The binder covers a largely hydrophobic patch on a bacterial aryl-alcohol dehydrogenase, where an exposed strand runs beside a helix and several loops. A binder strand pairs with the target strand, backbone to backbone, while side chains from the binder's sheet and helix lie over the neighboring surface. All structures and outcomes here are computed, and none has been checked by experiment.

Target sequence: MSYVASPARYQTNMQYRKTGKSGLVLPMISLGLWQNFGGVDVFETGRAILRHAFDNGITHFDLANNYGPPAGSAEENFGRWLAQDFAPYRDELIISSKAGWDMWPGPYGGPTGTRKHLIASCDNSLRRMGLDYVDIFYSHRVDPNTPLEETMGALVQLHR

Starting binder: MSYSLVDTATAFFEMKDGRIFTLIMLMDPKTALKRAKKLAKQFGAKYLKLEESKVDVPDSYLN

This is the structural model for those sequences.
């Protein structure tokens, strides 16, 4: 059954604000896929939440590579939701992710903020989500208690 | 690099099956609470709580 986004998704009271010099425009409300979107969670409930969000003008989905559990599974589920429901709308979405916590064995798998770790992490995140690009990719802060702070801190990294 | 404090709020919601999700709101807590309760109805979810913060954001992220 095909998802068709609400034609009224931009006829809400959602405000969109330009950020910095990048020209990136963000909705004032974002969906964080922090917990409860991973492999141990009900797939169809996560799908419904994303549909409700987009139907209400929430165009920013915020992830991190270690979200799950298990680590990586939130990005994998998100990739499936993208392929099934949101592929026609990719240009309307802002997708962010982040890296910096331990993700694979060896000296490059974290926790670290090195360029090697971040480049490999971004490539892996793109593969997990089935994307050619993410709109924002940034270093996961050592104090990740505020998802918005992490998102805002990474905007500088958008323009390589 | 200069920084400014920005009001943020994280609203927590529960779907019928117990699934918790969050919305990150770049607005004052009073406005965030009002919007969160309205959005709960749109999602078919129960509003749970609002966690307030002020986030120190580099001015290069703001206009």
């Amino acid at each position: 059954m095909s998802y068709v986004a609400s034609p009224a998704r931009y006829q809400t009271n959602m405000q969109y604000r330009k950020t910095g010099k990048s020209g990136l425009v963000l909705p004032m409300i974002s969906l964080g896929l922090w917990q409860n979107f991973g492999g141990v969670d009900v797939f169809e409930t996560g799908r419904a939440i994303l549909r409700h969000a987009f139907d209400n003008g929430i165009t920013h989905f915020d992830l991190a590579n270690n979200y799950g559990p298990p680590a990586g599974s939130a990005e994998e589920n998100f990739g499936r939701w993208l392929a099934q429901d949101f592929a026609p709308y990719r240009d309307e979405l802002i997708i962010s992710s982040k890296a910096g916590w331990d993700m694979w064995p060896g000296p490059y798998g974290g926790p670290t903020g090195t360029r090697k770790h971040l480049i490999a992490s971004c490539d892996n995140s793109l593969r997990r989500m089935g994307l050619d690009y993410v709109d924002i990719f940034y270093s996961h802060r050592v104090d990740p208690n505020t998802p918005l702070e992490e998102t805002m801190g990474a905007l500088v990294q958008l323009h390589r | 690099m200069s920084y400014s404090l920005v009001d943020t709020a994280t609203a927590f919601f529960e779907m019928k099956d117990g699934r918790i999700f969050t919305l990150i709101m770049l607005m004052d807590p009073k406005t965030a609470l009002k919007r969160a309760k309205k959005l709960a109805k749109q999602f078919g979810a129960k509003y749970l709580k609002l966690e307030e913060s002020k986030v120190d954001v580099p001015d290069s992220y703001l206009n």

Each step applies one or more swaps to the parent sequence, meaning the best binder so far.

Carrying R to W at position 35, the binder is predicted to bind far more strongly than the starting design. On the binder helix, R35 only grazes target N13, M14 and I29, whereas W35 rests against them. The broad indole ring probably covers this partly nonpolar spot better than a flexible, charged chain. Binder K38 also gains a hydrogen bond to the backbone of target T12, while binder Y61 leaves target M152. W35 enters the parent sequence.

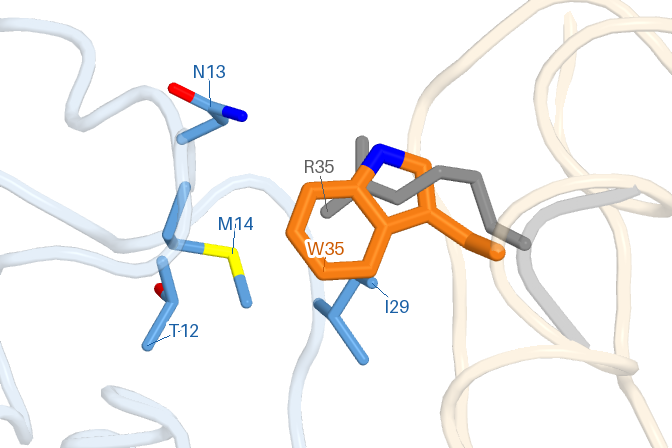
R to W at position 35 beside target T12, N13, M14 and I29, with the old side chain gray, the new one orange and target residues blue. Throughout, dashed lines are the polar contacts of just the one model drawn; a bond that most other predictions lack is treated as absent in the text.

Introducing I to V at position 20, L to E at position 23 and L to M at position 26 sharply lowers predicted affinity, and the complex cannot be placed reliably. In the parent, binder I20 and L26 make backbone hydrogen bonds to target N36 and M28, and binder L23 sits among target I29, L31 and I58. A charge in that hydrophobic cluster is the likeliest problem, though the swaps are not separated. The parent stays.

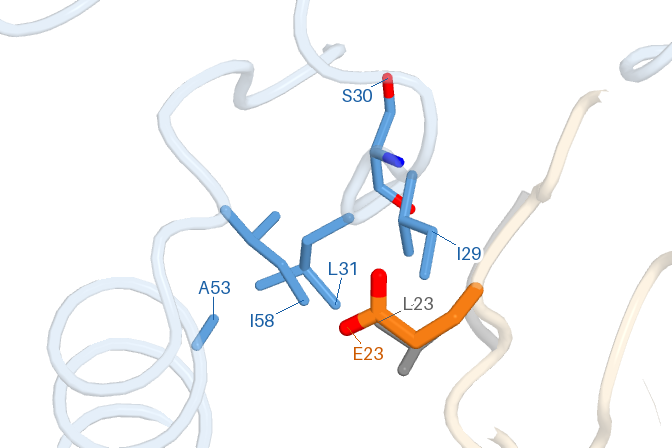
L to E at position 23, overlaid on the parent's pose, with target I29, L31 and I58.

For T to F at position 8, the model expects binding to hold. Binder T8 touches target L148, and the larger ring reaches target E149 as well, while binder L39 loses contact with target I29. Extra bulk here seems to add little, and T8 is kept.

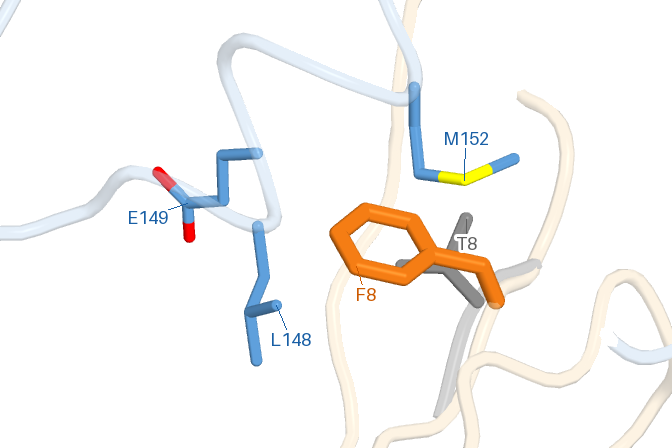
T to F at position 8 near target L148, E149 and M152.

With D to E at position 17, the binder probably binds about as well as the parent. Either acid in this binder loop lies against target T45 and hydrogen-bonds to it, so the loop appears to accommodate the longer chain. Binder L39 again slips off target I29. D17 remains.

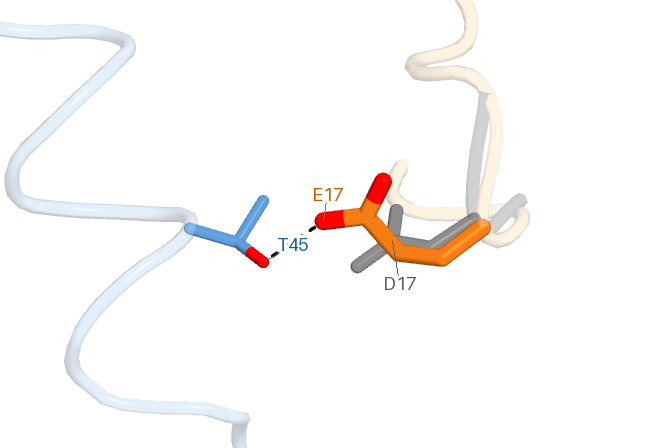
D to E at position 17 beside target T45.

Introducing N to A at position 63 leaves predicted affinity about the same. The binder's terminal N63 hardly reaches target K18, while A63 settles against it and forms a backbone hydrogen bond. Contacts at a chain end may be too mobile to matter much, and the swap is not kept.

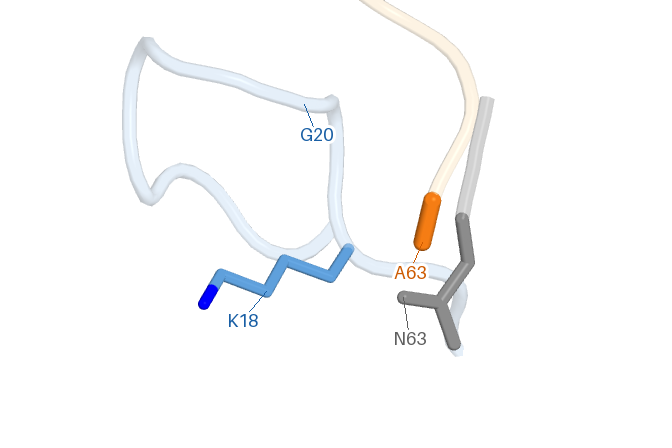
N to A at position 63 near target K18 and G20.

For L to A at position 23, M to F at position 25 and F to L at position 43, the model expects binding to fall steeply and finds no dependable arrangement. In the parent, binder L23 and M25 both touch target I29, and binder F43 covers target I49, H52 and A53. The replacements are all hydrophobic, which suggests that shape matters too, but no single swap can be blamed. The parent is unchanged.

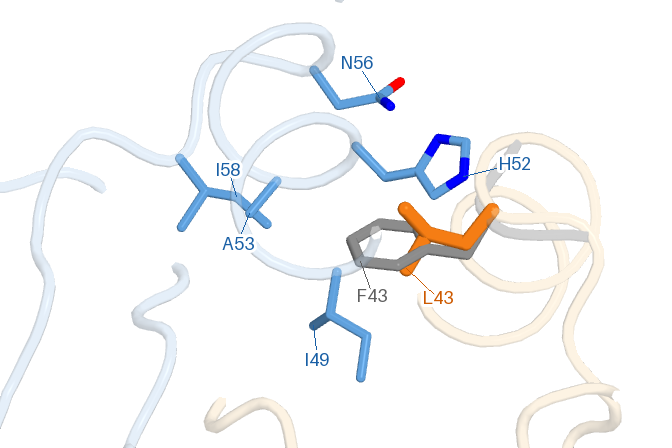
F to L at position 43, overlaid on the parent's pose, with target I49, H52 and A53.

Carrying I to N at position 24, W to Q at position 35 and V to M at position 55, the binder is probably much weaker than the parent. Binder N24 keeps the backbone pairing with target S30 and adds hydrogen bonds to target S30 and D62, but gives up I24's packing against target L148 and T151. Binder Q35 only brushes target I29, binder K38 loses its bond to target T12, and binder M55 lacks V55's contact with target M152. The new polar bonds seem not to repay the lost packing, and the set is dropped.

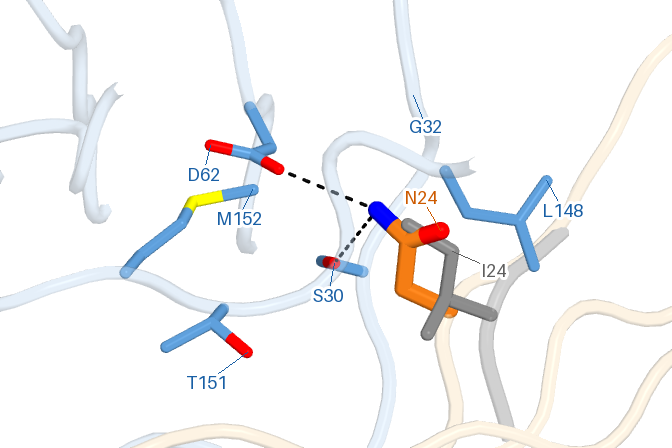
I to N at position 24 with target S30, D62, L148 and T151.

Introducing F to V at position 21 greatly reduces predicted affinity and leaves the binder's placement uncertain. From the pairing strand, binder F21 reaches target F37 and I49. Valine suits a strand but is probably too short to fill that space. F21 stays.

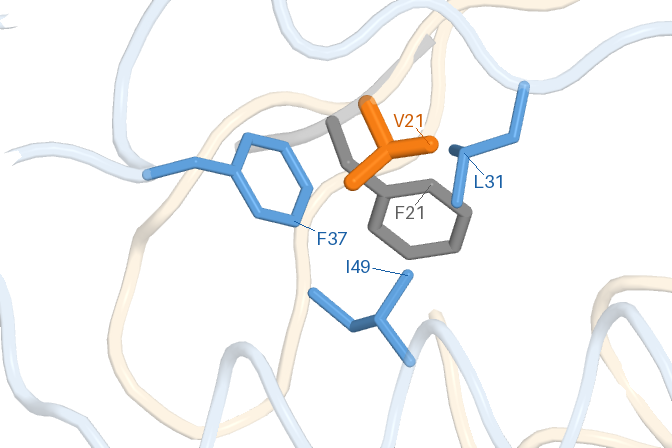
F to V at position 21, overlaid on the parent's pose, with target L31, F37 and I49.

For K to L at position 38, F to Y at position 43 and Y to W at position 61, the model expects a large drop in binding, with no trustworthy complex. Leucine cannot reproduce the side-chain bond from binder K38 to target T12. Tyrosine brings a hydroxyl to where binder F43 meets target I49 and A53, and tryptophan enlarges binder Y61, which lies against target A154 and L155. Any of these could contribute, and none is kept.

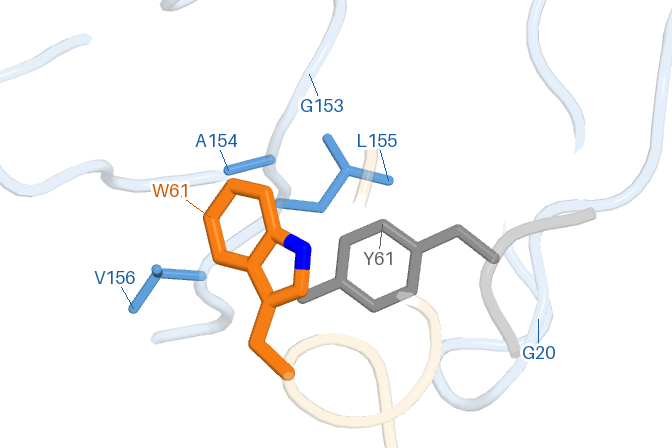
Y to W at position 61, overlaid on the parent's pose, with target G20, A154 and L155.

With L to A at position 39, the binder is likely far weaker than the parent, and its position on the target becomes unclear. Binder L39 extends from the helix to target I29 and N56. Alanine probably leaves a gap there and may also loosen the helix against the binder's own sheet. L39 is retained.

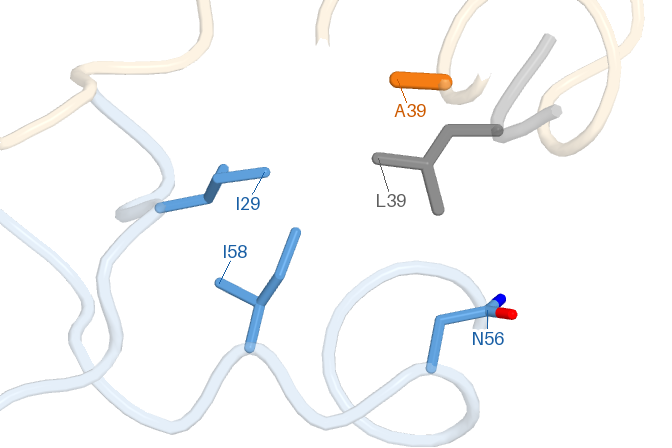
L to A at position 39 with target I29, N56 and I58.

Introducing L to D at position 26 makes little difference to predicted affinity. Binder D26 preserves the backbone pairing with target M28 and trades L26's contact with target M152 for a backbone-mediated hydrogen bond to target R17. The backbone seems to matter more than the side chain at this end of the strand. The parent keeps L26.

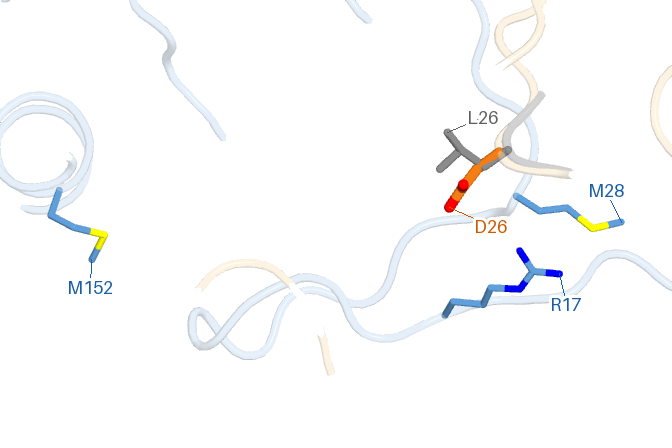
L to D at position 26 with target R17, M28 and M152.

For L to M at position 23, F to H at position 43 and L to T at position 62, the model expects binding to fall a long way and cannot settle on a complex. Binder L62 scarcely meets target G20, so suspicion falls on the other swaps. Methionine lacks leucine's branched shape against target I29, L31 and I58, and histidine is more polar than phenylalanine against target I49 and A53. Their effects cannot be separated, and the parent stands.

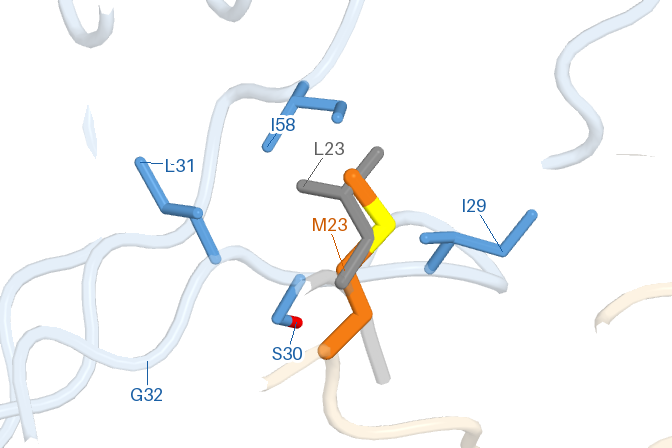
L to M at position 23 with target I29, L31 and I58.

Carrying S to P at position 60, the binder is probably no stronger or weaker than the parent. Binder S60 makes a backbone hydrogen bond with target K21, whereas proline, which has no amide hydrogen, leans on target G20. Binder Y61 exchanges its bond to target G20 for contact with target T19. The tail appears to have more than one workable arrangement, and S60 stays.

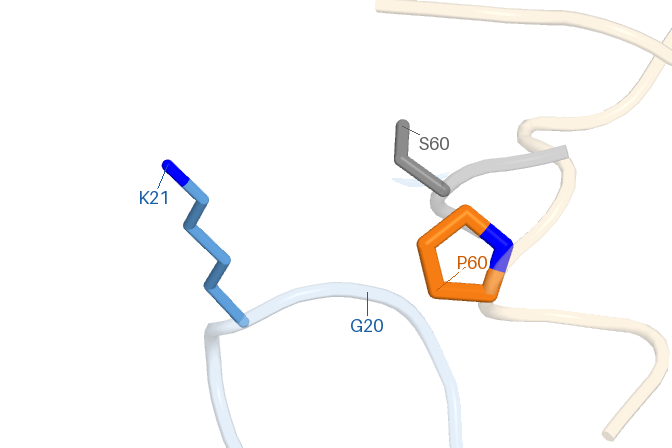
S to P at position 60 beside target G20 and K21.

Introducing D to I at position 17 cuts predicted affinity heavily. Isoleucine cannot form the side-chain hydrogen bond to target T45 and makes no lasting target contact. Nearby, binder R19 loses its bonds to the backbone of target N36 and V42. Since glutamate is tolerated, a hydrogen-bond acceptor here probably steadies the whole loop. D17 is kept.

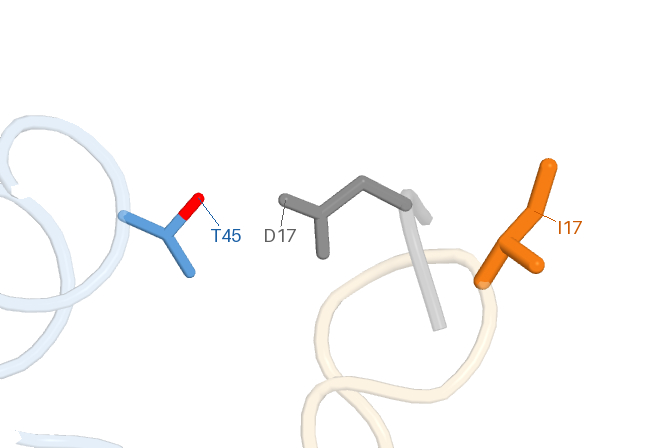
D to I at position 17 near target T45.

For M to D at position 25, the model expects much weaker binding and gives no reliable placement. Binder M25 lies on target I29, and aspartate would put a short, charged group against that hydrocarbon surface, likely at a high cost in lost hydration. M25 remains.

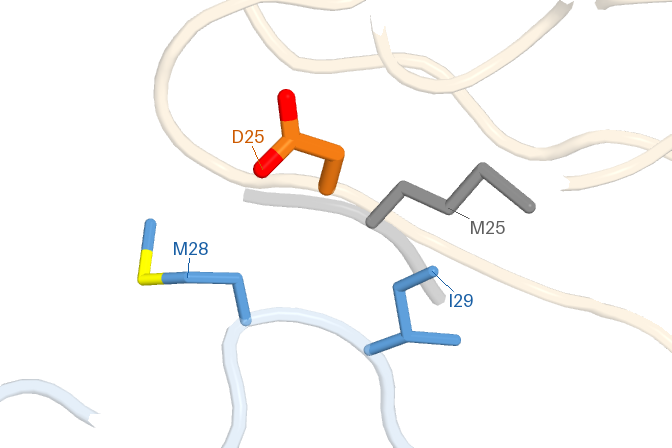
M to D at position 25, overlaid on the parent's pose, with target M28 and I29.

With R to E at position 19, Q to N at position 42 and D to S at position 56, the binder is predicted to be stronger than the parent. Binder N42 adds a hydrogen bond to target N56, which Q42 only rests against. Binder S56 gives up a faint contact with target G153. Binder E19 still bonds to the backbone of target V42, but loses R19's bond to target N36 and sits near the like-charged target D41, while binder F43 leaves target I49. The new bond may help, but these mixed changes do not clearly explain the gain. All three swaps enter the parent sequence.

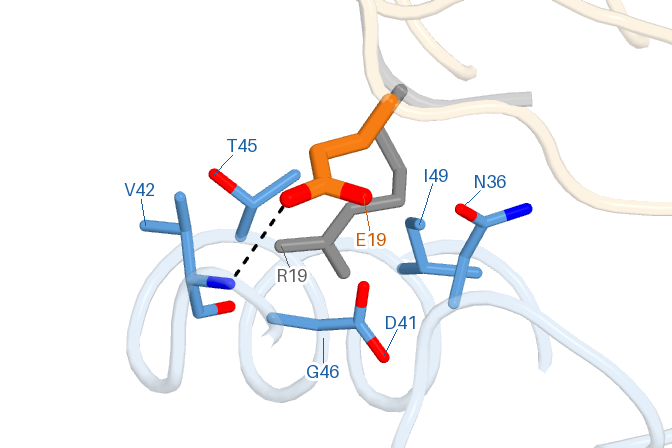
R to E at position 19 with target N36, D41, V42 and T45.

Introducing I to K at position 20 leaves predicted affinity essentially level. Both residues bond to target N36 through the binder's backbone, which probably explains the tolerance, although binder E19 loses its bond to target V42. I20 stays.

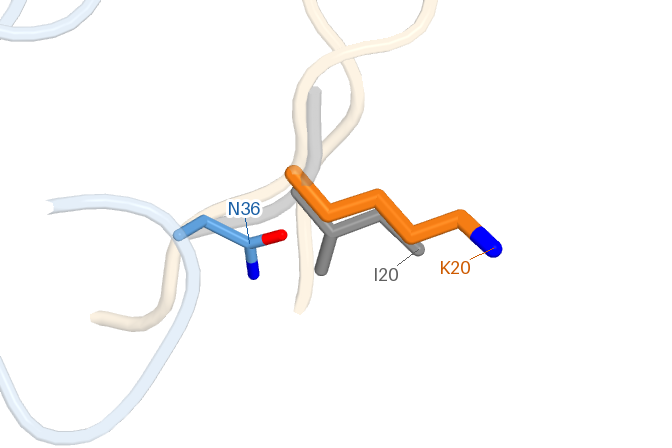
I to K at position 20 beside target N36.

The best design carries W35, E19, N42 and S56. It has a confidently modeled interface and is predicted to bind far more strongly than the starting binder.

Final binder: MSYSLVDTATAFFEMKDGEIFTLIMLMDPKTALKWAKKLAKNFGAKYLKLEESKVSVPDSYLN

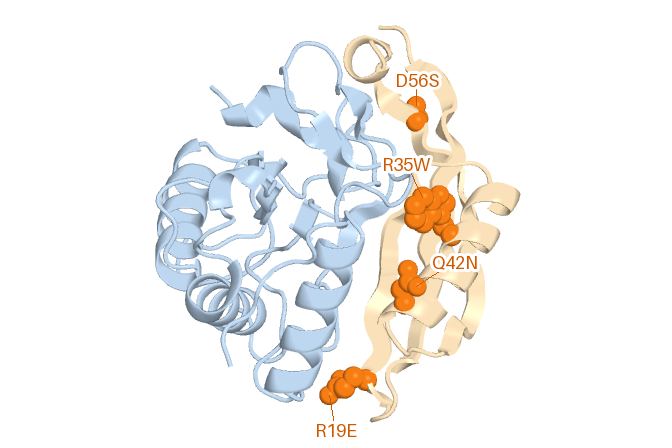
The final complex, with the target pale blue, the binder pale orange and side chains that differ from the start as orange spheres.

The predictions favor a binder strand paired with target M28 and S30 and surrounded by well-fitting hydrophobic side chains. The clearest preferences on the binder are a large aromatic at 35 over target N13, M14 and I29, phenylalanine at 21 against target F37 and I49, methionine at 25 on target I29, and leucine at 39 by target N56. Binder L23 and F43 also look worth keeping, although they are only ever changed alongside other residues.

At the polar edge, the predictions favor an acid at binder position 17 to bond with target T45, and E19, N42 and S56 as a set. Binder positions 8, 20, 26, 60 and 63 each accept a substitution with no clear gain. The changes to avoid are shrinking binder positions 21 or 39, placing an acid at 25 against target I29, and replacing the acid at 17 with a hydrophobic side chain.